Designing a minibinder against CopC

The surface this binder covers on CopC, a copper resistance protein from a gammaproteobacterium, is a stretch of β-sheet with a loop beside it. The strands mix hydrophobic side chains with threonines and arginines, and the loop presents a methionine and a proline.

The target sequence, possibly one domain of the protein, is: MKSKSFLRFPAVLATLIVSLAAYAHTPLKTSSPAADSTVAQASAIEVEFNGPVRLVRLQVMQGEVEIPTEFSMNPEPVAAYRIDAPDIPAGKITVEWAAIGADGHTLTDTFSFTVDPNAAATAGN

The starting binder has 74 residues and meets the target with two helices: SEELAELERFKKRTVKIFQNAASIIVDRIAAARRIGGAAADAEIERLDQQRQQLMADFAEFSEAYKQERRRILQ

Predicted starting complex, target first:
Amino acid sequence: MKSKSFLRFPAVLATLIVSLAAYAHTPLKTSSPAADSTVAQASAIEVEFNGPVRLVRLQVMQGEVEIPTEFSMNPEPVAAYRIDAPDIPAGKITVEWAAIGADGHTLTDTFSFTVDPNAAATAGN
Amino acid sequence: SEELAELERFKKRTVKIFQNAASIIVDRIAAARRIGGAAADAEIERLDQQRQQLMADFAEFSEAYKQERRRILQ
């Protein structure tokens, strides 16, 4: 059911709702690997936002070492990105990202996960 | 074709320039927000104008790329 029938509301109301969401929430809805998770291996970073954004940076770090990725800025804002990174090593990995929201609002944040080849014994999910 | 491959390499290099510039602007806005105050607000406004121009330039480039790609593939 479209309980949020935004298509029928005035443009002013829809604009207010989007603006409030951009300021009130963490901009990242989900990621793969998930924040604070442990996985056996990772070869891509997936990030999903609550609405379309222009992702302008996605860096994968282990400590001070940058791990290469295939990140390339998309010509259109989208809500979901998949960035290939085939060389993610074992250990703690930090993802640093920056985006520009649909309203022009700029956002930066990080999240971390752990790569442990023995993760089958430690994975909760 | 060789012409298409050259276009795709040019596009890749150009997109990287745009994304690096956008990343710098976003970082400067974040730094100014941490400082706060009237001077920082003025800096953020100036940086927002640069961001808008950069995104307009990127949109223009993206359209030019699409047109050239269509021309080559005809």

All structures and binding effects described here are predictions, not experimental measurements. Each variant is made from, and compared with, the best design so far, called the incumbent. Mutations are always in the binder.

Q: For the variant with Asp27→Ser and Met55→Ile, which way does binding move?

A: Sharply downward, in the prediction. Binder Asp27, on helix 1, forms a salt bridge with target Arg57, while Met55, on helix 2, rests against target Arg54 and Ile100. The variant cannot be placed reliably. Losing the charge pair is a plausible cause, but neither mutation is tested alone.

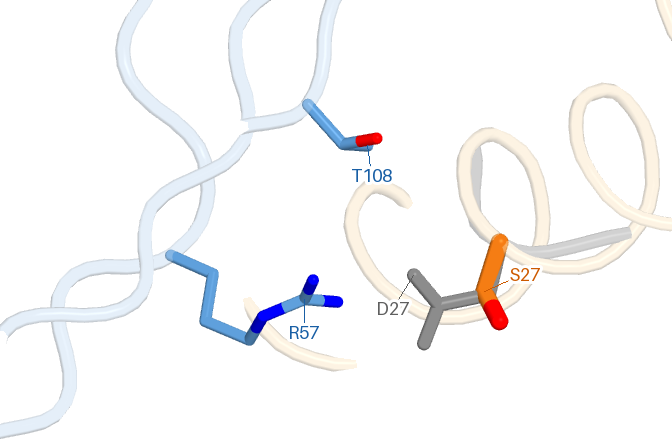
Asp27→Ser near target Arg57 and Thr108, with the old side chain gray, the new one orange and target residues blue. Only one of the repeated predictions is pictured each time, with dashes for its possible hydrogen bonds; the text goes by what most predictions agree on, which may be fewer bonds.

Q: Suppose Met55→Phe and Phe58→Leu are introduced. What happens to binding?

A: Predicted binding stays about the same, and the incumbent stands. Phe55 keeps the methionine's partners. Further along helix 2, Phe58 covers target Met73, Asn74 and Pro75, whereas leucine reaches only Pro75. Some helix 1 contacts also disappear, so the contacts do not explain the tie.

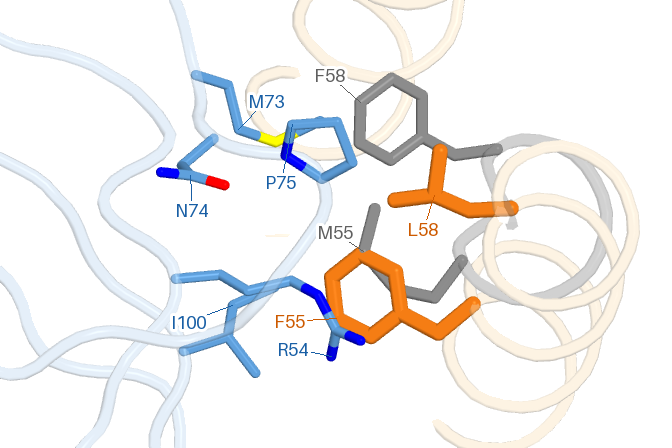
Met55→Phe and Phe58→Leu with target Arg54, Met73, Asn74, Pro75 and Ile100.

Q: What happens to affinity when Gln52→Arg is introduced?

A: Computed affinity holds roughly steady. Neither side chain at this helix 2 position makes lasting contact with the target, and the mutation is not kept.

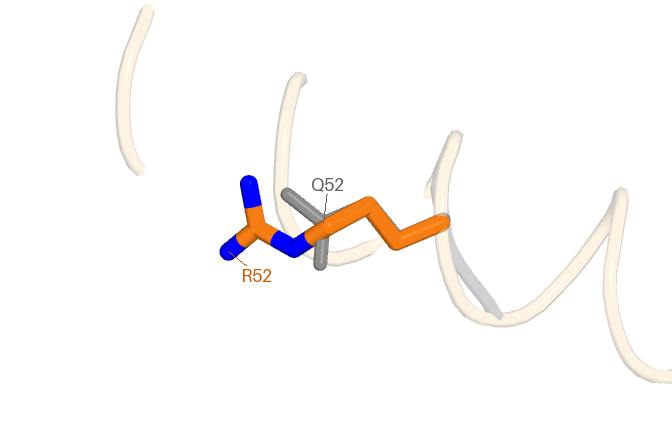
Gln52→Arg, with no target residue near enough to draw.

Q: What does Ile29→Arg do to affinity?

A: It lowers predicted affinity greatly, leaving no dependable bound structure. Ile29, on helix 1, only grazes target Thr106, but a long, charged replacement may be hard to accommodate there.

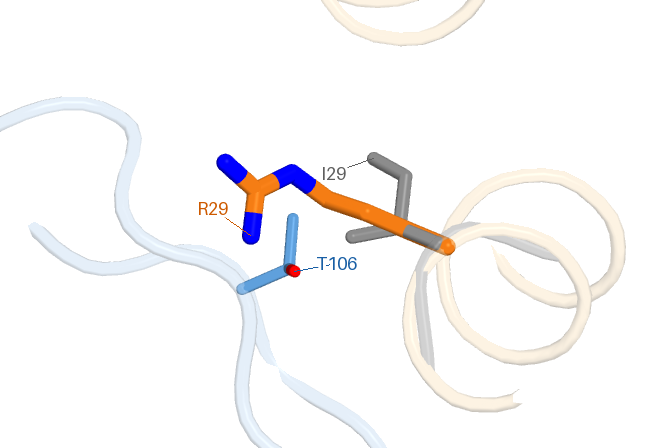
Ile29→Arg beside target Thr106.

Q: Is Arg51→Glu likely to make the binder stickier?

A: No, binding is expected to be about unchanged, so arginine stays. On helix 2, Arg51 touches target Ile100 and Gly104 and hydrogen-bonds to the Gly104 backbone. Glutamate keeps only the Ile100 contact, suggesting that neither the positive charge nor that bond is essential.

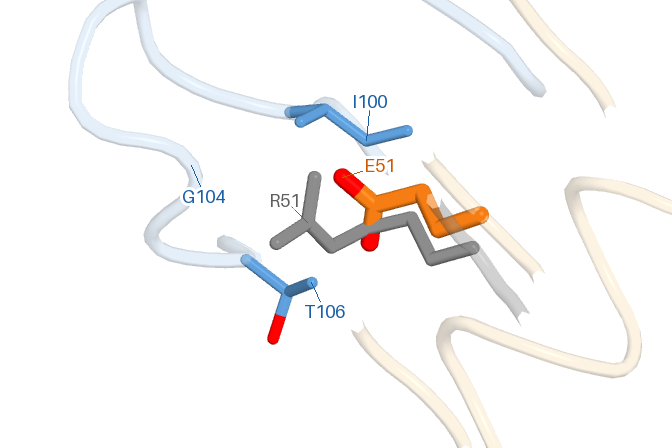
Arg51→Glu with target Ile100, Gly104 and Thr106.

Q: True or false: Ala30→Glu with Met55→Trp costs the binder some binding.

A: False; predicted binding improves, and this variant becomes the incumbent. On helix 1, Ala30 scarcely reaches target Thr108, whereas glutamate lies against it and hydrogen-bonds to target Thr106. Trp55 keeps target Arg54 and trades Ile100 for the loop's Met73 and Pro75, good partners for a broad ring. Either mutation, or both, could supply the gain. Meanwhile, binder Arg51 loses its backbone bond and sits near the similarly charged target Arg54.

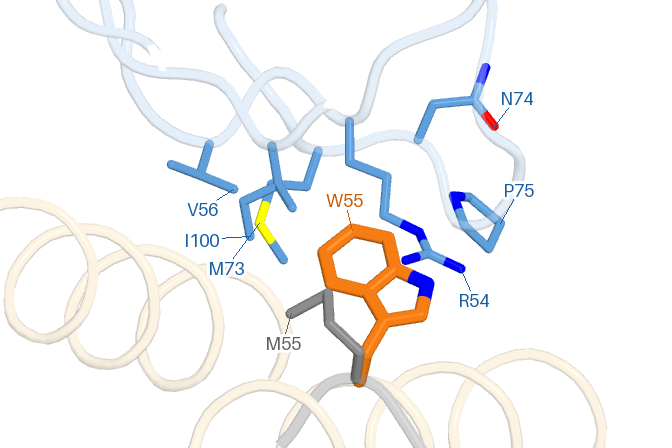
Met55→Trp among target Arg54, Val56, Met73, Asn74, Pro75 and Ile100.

Q: In which direction do Asp48→Ser and Gln52→Arg together take binding?

A: Steeply downward in the model, with no trustworthy placement. In the incumbent, Asp48 on helix 2 merely brushes target Gly104 and Gln52 has no stable partner, so their contacts do not account for the loss.

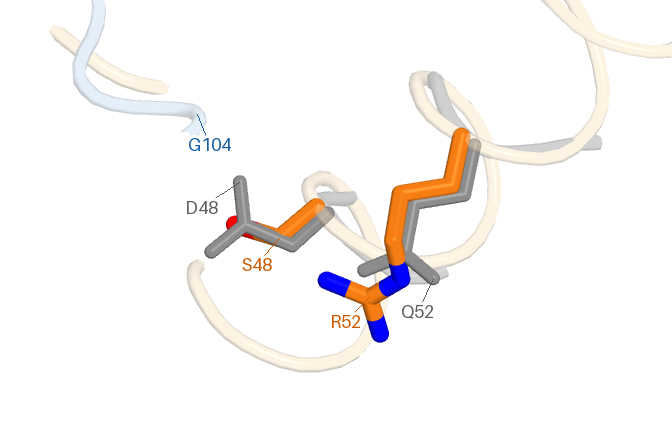
Asp48→Ser and Gln52→Arg near target Gly104.

Q: If Asp48→Ser is introduced alone, what happens to binding?

A: Predicted binding decreases, though less than with the pair. Serine has no steady target contact. Binder Arg51 gains hydrogen bonds, but helix 1 loosens: Val26 loses target Ile100, and Ile29 and Glu30 lose contacts with target Thr106. The milder loss suggests that Gln52→Arg, harmless in the starting design, adds damage in the pair.

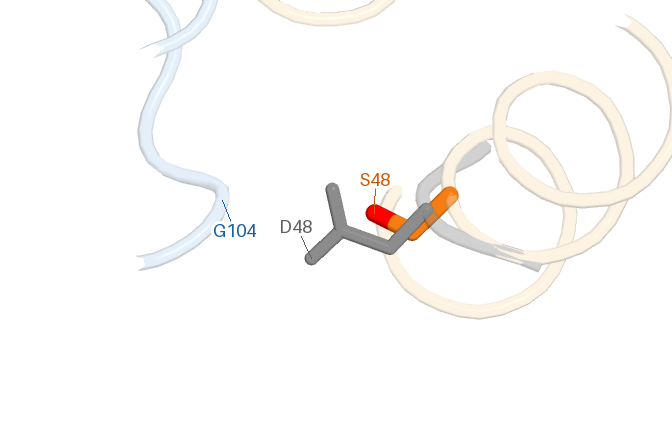
Asp48→Ser near target Gly104.

Q: How does affinity respond to Ser62→Leu?

A: Modelled affinity falls. Both side chains sit against target Pro75 from helix 2, so leucine adds bulk without finding another partner. A small or polar residue may suit this spot better, though the contacts do not show why.

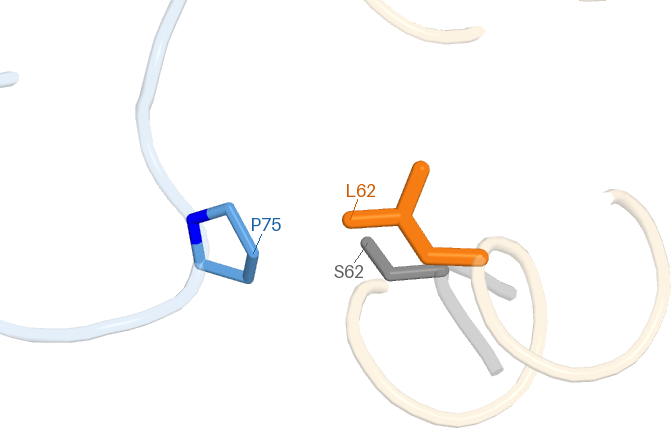
Ser62→Leu beside target Pro75.

Q: What does Phe58→Ser do to affinity?

A: It lowers computed affinity drastically, and the binding position becomes uncertain. Serine cannot replace a ring spread across target Met73, Asn74 and Pro75. Since leucine is tolerated alongside Met55→Phe, the need may be for hydrophobic bulk more than for a ring.

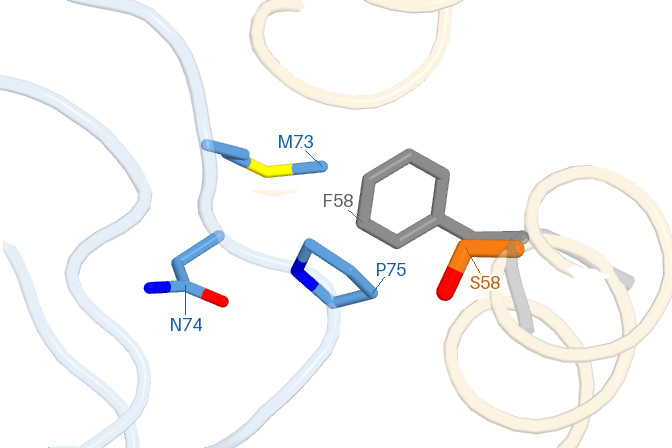
Phe58→Ser with target Met73, Asn74 and Pro75.

Q: Are Ala38→Glu and Asp48→Ser likely to make the binder stickier?

A: No, it is predicted to be less sticky. Position 38, on helix 2, has no steady target partner either way. Binder Val26 and Ile29 again lose target Ile100 and Thr106, respectively. The result resembles Asp48→Ser alone, making that the likely cause.

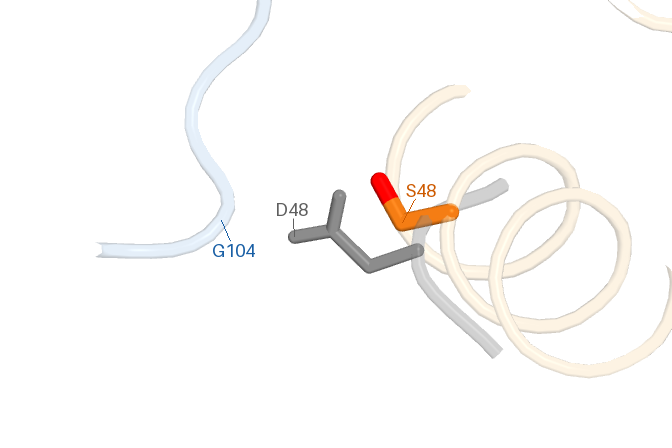
Asp48→Ser with target Gly104.

Q: True or false: Ile29→Phe costs the binder some binding.

A: False; predicted binding is roughly retained, and the incumbent stays. Phenylalanine leans on target Thr106 as isoleucine now does, although binder Ser23 loses its packing against target Arg57. With a large ring tolerated, arginine's earlier trouble here more likely reflects charge than size.

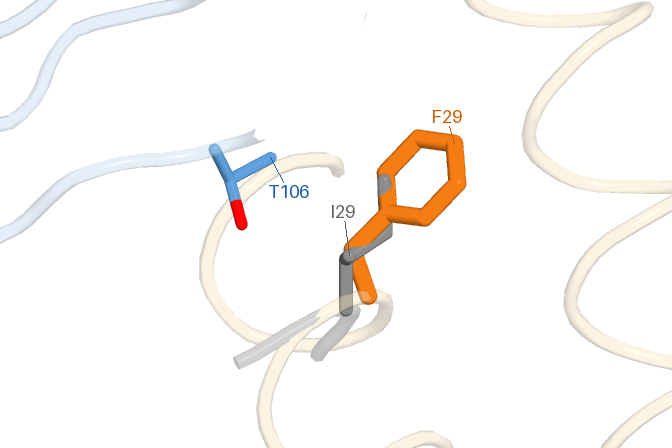
Ile29→Phe beside target Thr106.

Q: For the Val26→Thr variant, which way does binding go?

A: Far downward, by prediction, and no convincing complex emerges. Val26, on helix 1, nestles against target Ile100 and Thr106. Threonine has nearly the same shape but swaps a methyl for a hydroxyl, which is probably costly to bury there.

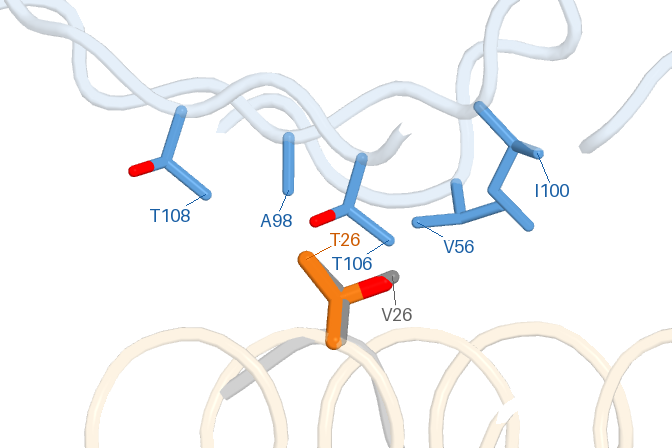
Val26→Thr among target Val56, Ala98, Ile100, Thr106 and Thr108.

Q: Suppose Val26→Ser and Glu30→Gln go in together. What happens to binding?

A: Modelled binding decreases sharply, with no reliable placement. Serine shrinks the hydrophobic contact offered to target Ile100, and glutamine removes the charge beside target Thr106 and Thr108. The Val26→Thr result suggests that a polar position 26 could suffice, but the effect of Glu30→Gln is unknown.

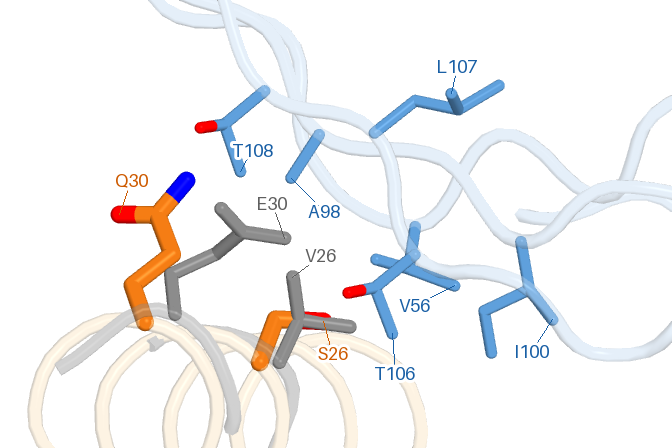
Val26→Ser and Glu30→Gln with target Val56, Ala98, Ile100, Thr106, Leu107 and Thr108.

Q: What happens to affinity with Gln19→Tyr and Arg33→Thr?

A: Predicted affinity falls steeply, and the bound arrangement is unresolved. Both original helix 1 residues hydrogen-bond to the target backbone, Gln19 at Met73 and Arg33 at Thr106. A bulky tyrosine and a short threonine probably cannot reproduce those bonds, though their effects cannot be separated.

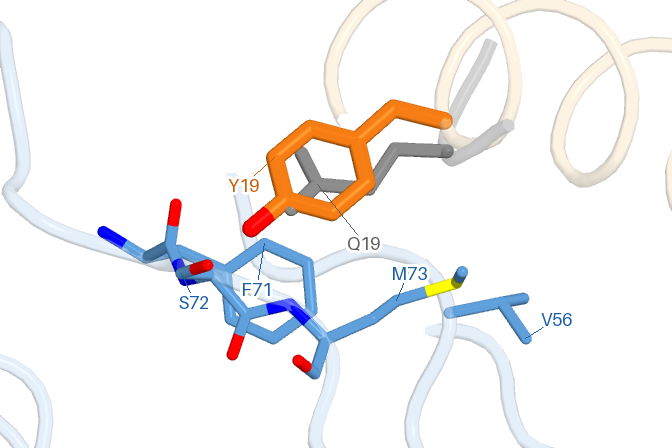
Gln19→Tyr with target Val56, Phe71, Ser72 and Met73.

Q: What does Gln19→Ile do to affinity?

A: It greatly lowers expected affinity, again without a credible placement. Glutamine fits along target Phe71, Ser72 and Met73, and isoleucine's side chain cannot replace its hydrogen bond. This loop appears to need a polar anchor as well as hydrophobic cover.

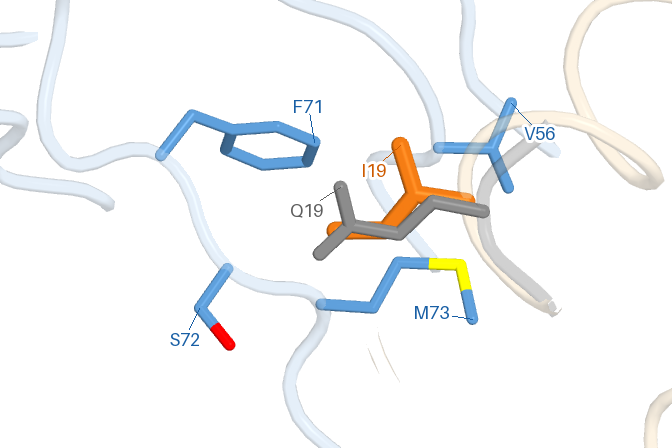
Gln19→Ile with target Val56, Phe71, Ser72 and Met73.

Q: Is Arg51→Met likely to make the binder stickier?

A: Yes, it is predicted to be much stickier, and this variant becomes the incumbent. Methionine keeps target Ile100, trades Gly104 for Val56 and removes a positive charge near target Arg54. The binder shifts: its Val26 leaves target Ile100 and Thr106 for Arg57, with which its Glu30 now forms a salt bridge. Arg51→Glu also removes the positive charge without a gain, so hydrophobic fit probably matters, although that variant has a different background.

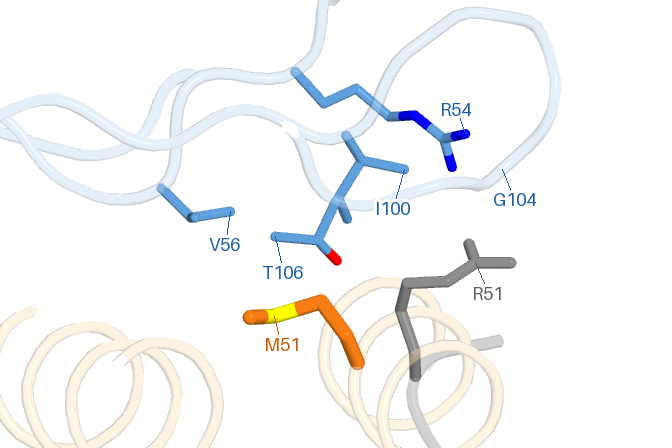
Arg51→Met with target Arg54, Val56, Ile100, Gly104 and Thr106.

Q: True or false: Val15→His costs the binder some binding.

A: False; computed binding is about the same, and valine stays. On helix 1, Val15 only skims target Ser72 and Met73. Histidine adds a hydrogen bond to Ser72, which perhaps gains little because water competes for it.

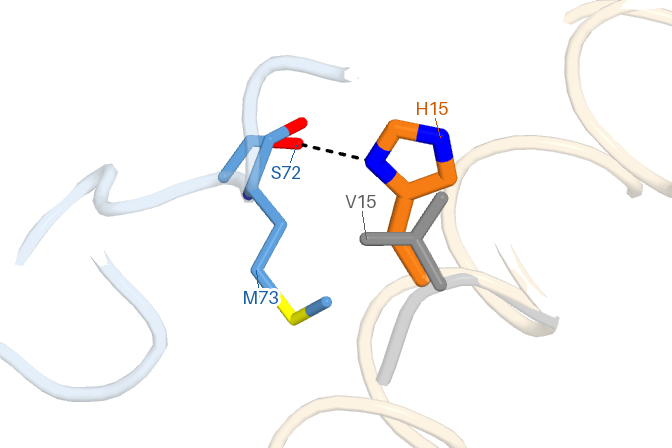
Val15→His beside target Ser72 and Met73.

The best design overall carries Ala30→Glu, Arg51→Met and Met55→Trp. It is predicted to bind far better than the start, with a confidently modelled interface.

Its sequence is: SEELAELERFKKRTVKIFQNAASIIVDRIEAARRIGGAAADAEIERLDQQMQQLWADFAEFSEAYKQERRRILQ

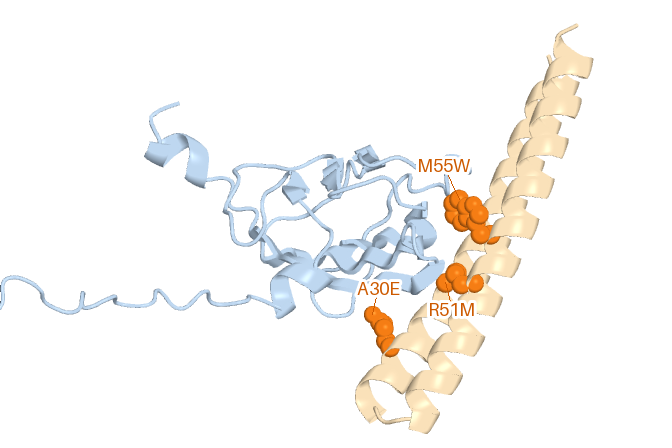
The final complex, with the target pale blue, the binder pale orange and the side chains changed from the start as orange spheres.

Against this target, the predictions favor a hydrophobic center held by polar anchors. On the sheet, binder Val26 meets target Arg57 and Ala98, and binder Met51 covers target Val56 and Ile100. Over the target's Met73 to Pro75 loop, they favor large hydrophobic residues, here Trp55 and Phe58. Around that center, binder Gln19 and Arg33 bond to the target backbone, Asp27 and Glu30 pair with target Arg57, and Asp48 ends up hydrogen-bonded to target His105 and Thr106. Of these polar residues, only Gln19 and Asp48 are tested singly.

The predictions disfavor polar side chains at binder positions 26 and 58, arginine at 29, leucine at 62, serine at 48 and a hydrophobic replacement for Gln19.